Biochemist: The target is an ArsR/SmtB family transcription factor from Marinitoga, and the site is a mostly helical surface. The binder is a nanobody, numbered sequentially rather than by an antibody scheme.

Target: MKNLLYKWGDIIFEKDVEKLANVFSVLGSPIRIKILSLLLERPYCVNHISKSLNISQPLASQHLKSLKENGFVICERDAQRIRYKISSEEFKEFLNKLISEIKKLEVIK

Starting binder: QVQLQESGGGLVQPGGSLRLSCTASESISSLHAVGWYRQISGKERELVARIYIFIGVLDYSDSVKGRFTITRDNTKNTVYLQMNSLKRGDTAVYYCNALRISGSSNEDIWGQGTQVTVSS

Structural biologist: The site mixes hydrophobic target residues, such as L38, L40 and I99, with polar ones, such as E41, K92 and N96. All structures and effects on binding here are computed, not measured.

Biochemist: In the binder, F54 rests on target I99 and K103, I55 on target K34, S37 and L38, and S104 contacts target E89, K92 and E93. Would F54L, I55P and S104D mature affinity?

Structural biologist: No, they sharply erode predicted affinity. No reliable pose emerges. Proline may distort CDR2, but its effect isn't isolated.

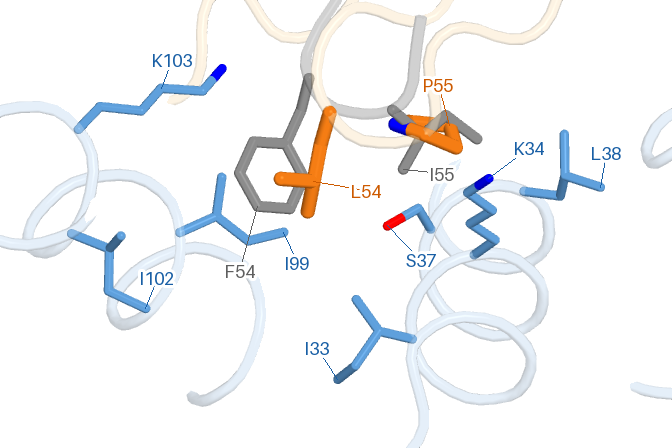
F54L and I55P near target K34, L38, I99 and K103, with old side chains gray, new ones orange and target residues blue. Dashes in these pictures mark polar contacts in a single prediction; a bond that most other predictions lack is treated as absent in the text.

Biochemist: Back on the starting design, what's the outcome of I55F, G103S and S104V? Besides those I55 and S104 contacts, the G103 backbone hydrogen-bonds to target N96.

Structural biologist: A large predicted reduction in binding. The mutant has no convincing placement; phenylalanine might crowd the helix, and valine lacks serine's hydroxyl.

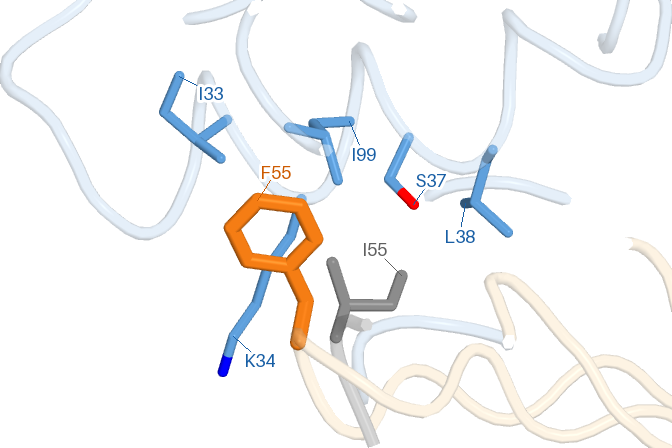
I55F beside target K34, S37 and L38.

Biochemist: R50 forms a salt bridge with target E41, while S104 and N106 both hydrogen-bond to target K92. If we make R50H, S104G and N106L, do we lose affinity?

Structural biologist: Yes, predicted affinity falls steeply. The pose is uncertain, perhaps because several polar anchors go at once.

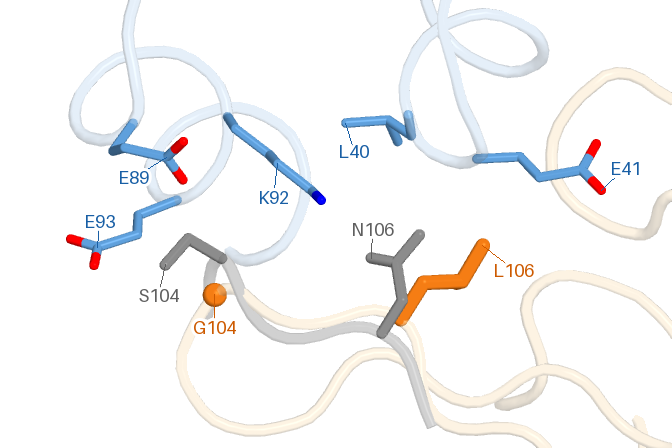
S104G and N106L laid onto the starting pose, near target E41, E89 and K92.

Biochemist: Would H32S, I101V and G103R make the binder better? H32 touches target S37 and L40, I101 touches target L40 and N96, and G103 bonds to that same N96.

Structural biologist: Probably not; it looks far worse in the prediction. Without a dependable pose, contacts can't tell us which change matters.

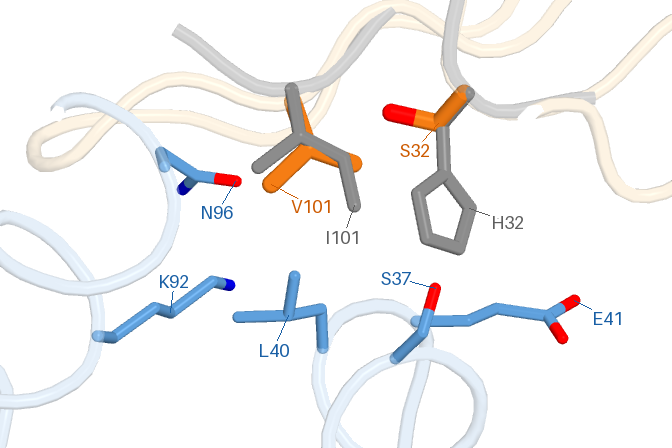
I101V and H32S laid onto the starting pose, near target S37, L40 and N96.

Biochemist: Do I55D, L99F and I101L weaken binding? I55 lies against target L38, L99 against target E41, and I101 against target L40.

Structural biologist: Yes, modelled binding is much weaker. No clear arrangement appears, though placing aspartate's charge against a leucine could be costly.

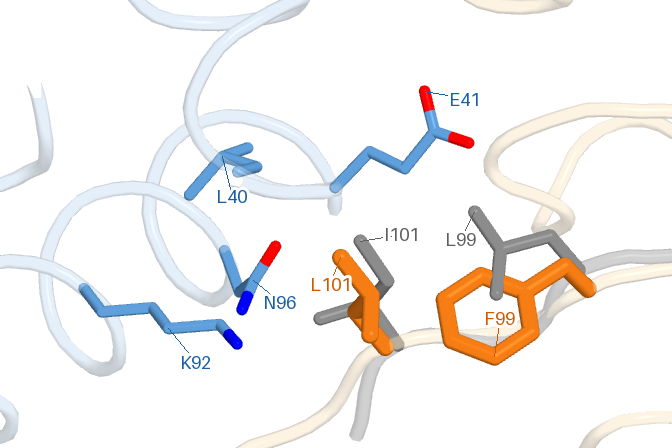
I101L and L99F laid onto the starting pose, near target L40, E41 and N96.

Biochemist: H32 and N106 hydrogen-bond to the target backbone at S37 and E41, respectively, and I101 covers target L40. Do H32Y, I101L and N106S reduce affinity?

Structural biologist: Yes, computed affinity drops greatly, so the start remains the running best. The complex is poorly defined; tyrosine may be too bulky, or serine too short.

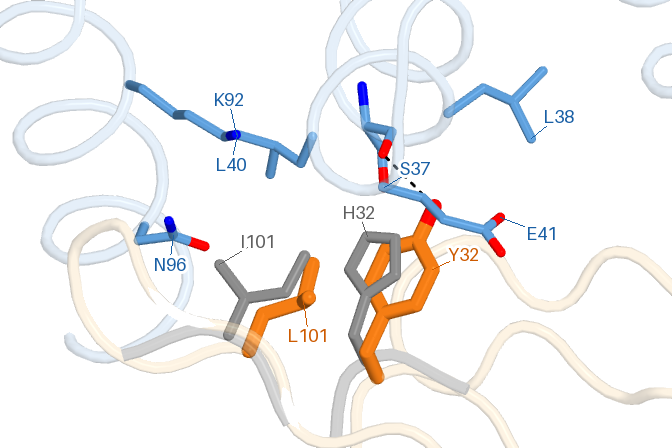
H32Y and I101L beside target S37, L40 and N96.

Biochemist: In CDR2, Y52 touches target L38 and hydrogen-bonds to target E41 and Y44, while I53 has no steady contact. I101 meets target L40 and N96. Would Y52R, I53L and I101V count as affinity-maturing?

Structural biologist: Yes, they raise predicted affinity, and this mutant becomes the running best. R52 lies along target L38 and forms a salt bridge with E41, which binder R50 gives up. V101 keeps the packing and adds a backbone hydrogen bond to target N96. H32 now bonds to target E41, and F54 reaches target I33. Arginine plausibly suits a leucine beside a glutamate, with its aliphatic stem and positive tip, but the changes share the credit.

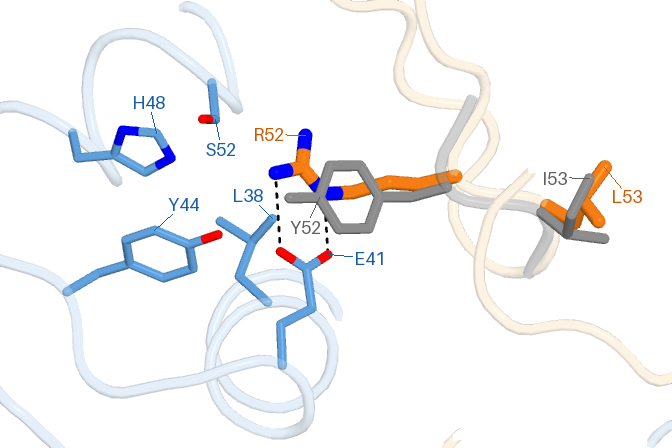
Y52R and I53L near target L38, E41 and Y44.

Biochemist: On that background, what comes of A33S, V57T and S102R? A33 has no stable contact, V57 grazes target S52 and L53, and S102 grazes target N96.

Structural biologist: A predicted improvement, so all three join the running best. The R102 backbone hydrogen-bonds to target K92, while S33 and T57 gain no contacts and I55 leaves target S37. CDR3 may sit more favorably, though no change is isolated.

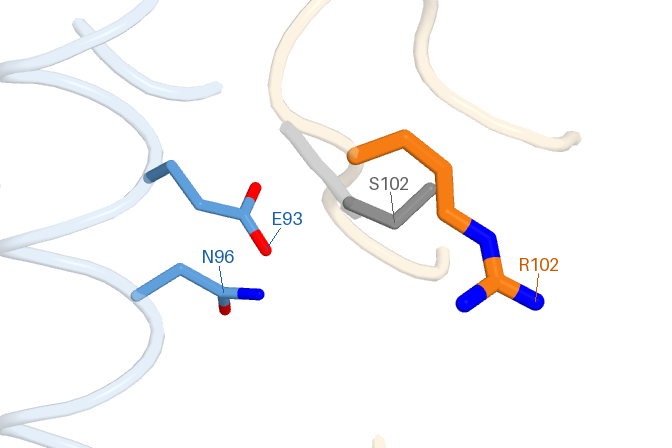
S102R near target E93 and N96.

Biochemist: If we make L31I, R52H and S104N, do we lose affinity? L31 brushes target K103, R52 pairs with target E41, and S104 now just brushes target E89.

Structural biologist: Yes, affinity is expected to fall a long way. H52 keeps target L38 but loses E41, and H32 loses its bond to that glutamate. I31 has no lasting contact, and N104 rests on target E89. The missing salt bridge is a likely contributor.

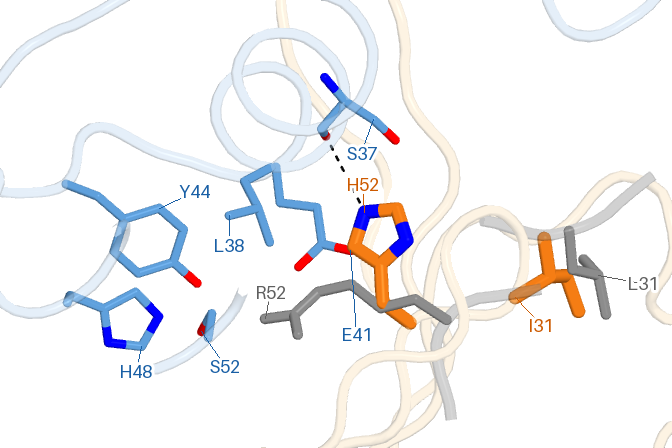
R52H and L31I, with target L38, E41 and Y44.

Biochemist: Would R52Y, V101I and R102S improve the running best? R52 holds target E41, and the V101 and R102 backbones bond to target N96 and K92.

Structural biologist: Probably not; the prediction is far worse. Y52 hydrogen-bonds to target E41 and Y44, while the backbone bonds shift to binder G103 and S104. That arrangement apparently cannot replace the charge pair and the previous CDR3 contacts.

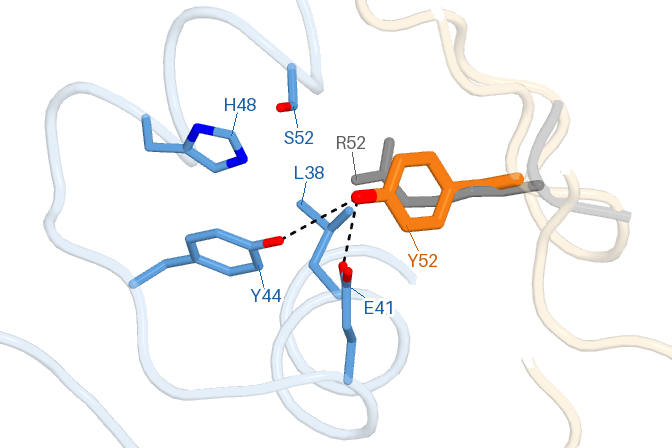
R52Y beside target L38, E41 and Y44.

Biochemist: In CDR1, the S29 backbone bonds to target K103, which L31 skims; in CDR3, S104 skims target E89. Do S29G, L31D and S104D weaken binding?

Structural biologist: Yes, severely, according to the prediction. There is no trustworthy pose. Target E89 and E93 might repel D104, and glycine might loosen CDR1.

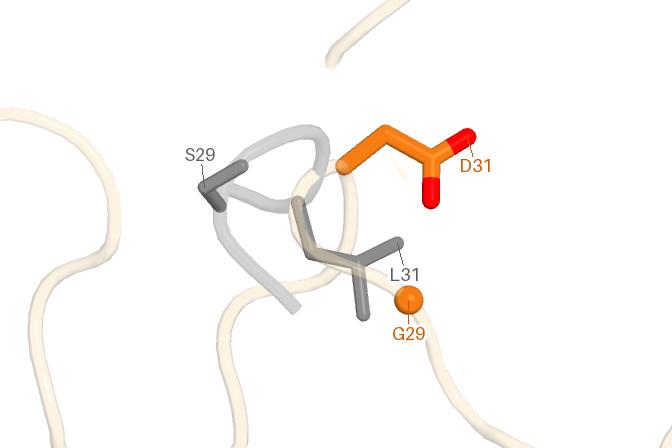
L31D and S29G, with no target residue close enough to draw.

Biochemist: Do R52Y, F54L and R102S reduce affinity? R52 engages target L38 and E41, F54 spans target I33, I99 and K103, and R102 bonds to target K92.

Structural biologist: Yes, computed affinity decreases sharply. The binder's placement is unresolved, but losing both a charge pair and a broad aromatic surface could explain it.

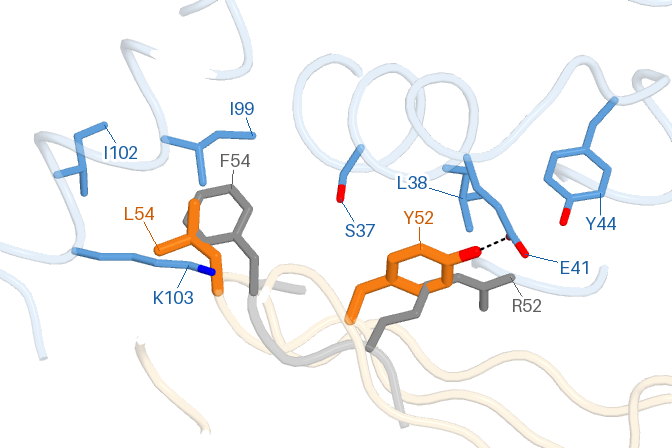
R52Y and F54L near target L38, E41, I99 and K103.

Biochemist: R50 only lightly touches target E41 and Y44, R52 supplies the salt bridge, and the G103 backbone bonds to target E93. Would R50K, R52N and G103S mature affinity?

Structural biologist: No, they erode predicted affinity, though less drastically. K50 takes over the salt bridge and bonds to target Y44, N52 bonds to target S37, and S103 rests on target E93 without the backbone bond. Lysine may partly compensate for the lost arginine.

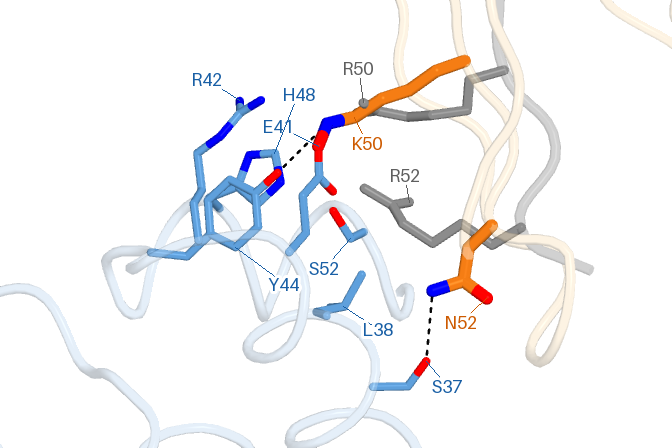
R52N and R50K near target S37, E41 and Y44.

Biochemist: What's the binding outcome of R52H, L53I and F54L? R52 pairs with target E41, binder L53 has no steady partner, and F54 covers target I33, I99 and K103.

Structural biologist: A large predicted reduction. H52 hydrogen-bonds to target E41 without a salt bridge, L54 touches target S37 and I99, and V101 leaves target L40. Both charge pairing and hydrophobic coverage seem to suffer.

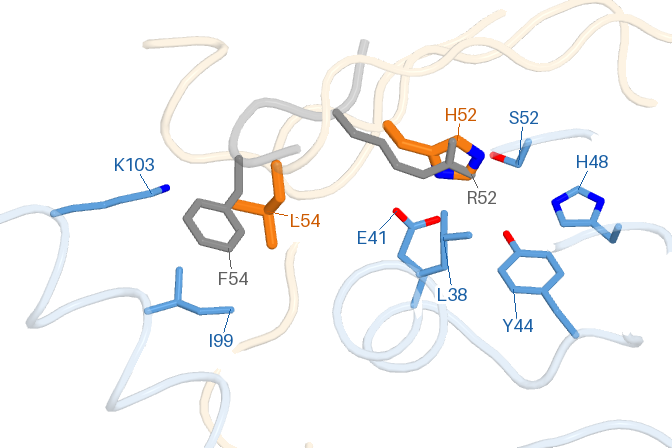
R52H and F54L near target L38, E41, I99 and K103.

Biochemist: S30 grazes target K103, T57 grazes target S52 and L53, and G103 bonds to target E93. If we make S30D, T57Y and G103P, do we lose affinity?

Structural biologist: Yes, modelled affinity falls heavily. D30 brushes target S100, and Y57 lies against target K34, S52 and L53, hydrogen-bonding to the lysine. However, I55 leaves target L38, and the backbone bonds to target E93 and N96 vanish. Proline has no amide hydrogen and may bend CDR3 unfavorably, outweighing the added contacts.

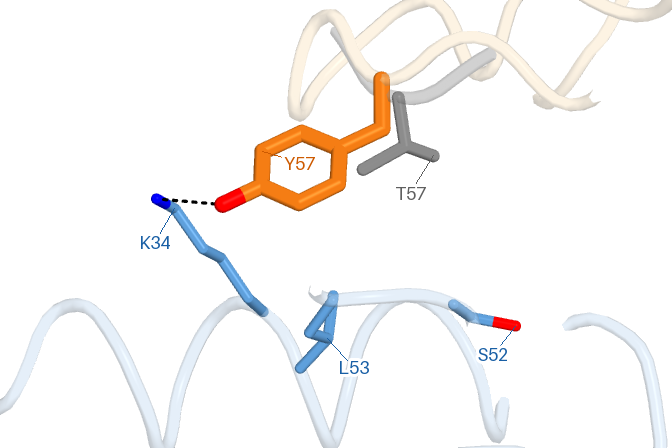
T57Y beside target K34, S52 and L53.

Biochemist: Would R52Y, L53I and V101I make the running best better? R52 meets target L38 and E41, V101 meets target L40 and N96, and binder L53 has no regular contact.

Structural biologist: Probably not; predicted binding looks much worse. Y52 hydrogen-bonds to target E41 and R50 regains its salt bridge, but H32 loses that glutamate, and the backbone bonds from binder positions 101 and 102 disappear. This reverses the earlier trio, supporting its value as a group.

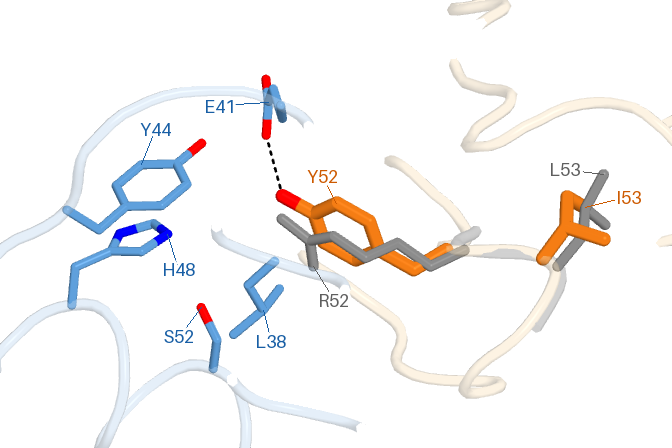
R52Y and L53I near target L38, E41 and Y44.

Biochemist: Which design is best overall?

Structural biologist: The mutant carrying A33S, Y52R, I53L, V57T, I101V and S102R. It is predicted to bind far better than the start, with a confidently modelled interface.

Its sequence: QVQLQESGGGLVQPGGSLRLSCTASESISSLHSVGWYRQISGKERELVARIRLFIGTLDYSDSVKGRFTITRDNTKNTVYLQMNSLKRGDTAVYYCNALRVRGSSNEDIWGQGTQVTVSS

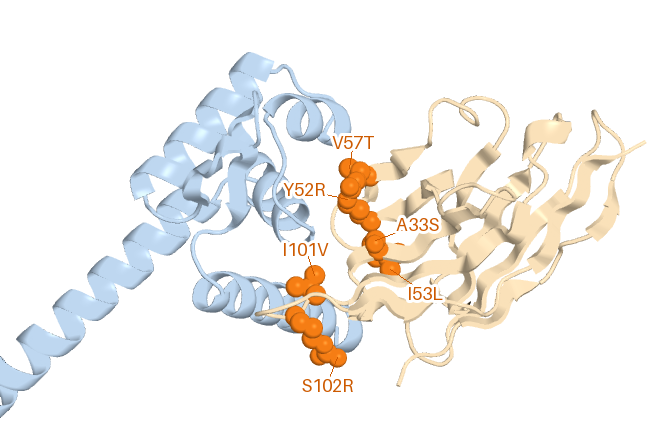
The final complex, with the target pale blue, the binder pale orange and side chains that differ from the start as orange spheres.

Biochemist: So what does this target want from a binder?

Structural biologist: The predictions favor a long, positive side chain at binder position 52, lying across target L38 and pairing with E41, a glutamate that binder H32, L99 and N106 also contact. They favor keeping aromatic F54 against target I33, I99 and K103, and aliphatic I55 against target K34 and L38.

In CDR3, they favor compact V101 on target L40, polar N106 reaching target K92, and backbone hydrogen bonds from V101, R102 and G103 to target N96, K92 and E93, respectively. In CDR1, the S29 backbone holds target K103.

They disfavor mutants that remove the charge at binder position 52, shrink F54, replace I55 or G103, or put aspartate at 104 near the target's glutamates. Since every mutant combines changes, each preference for a single position remains an inference.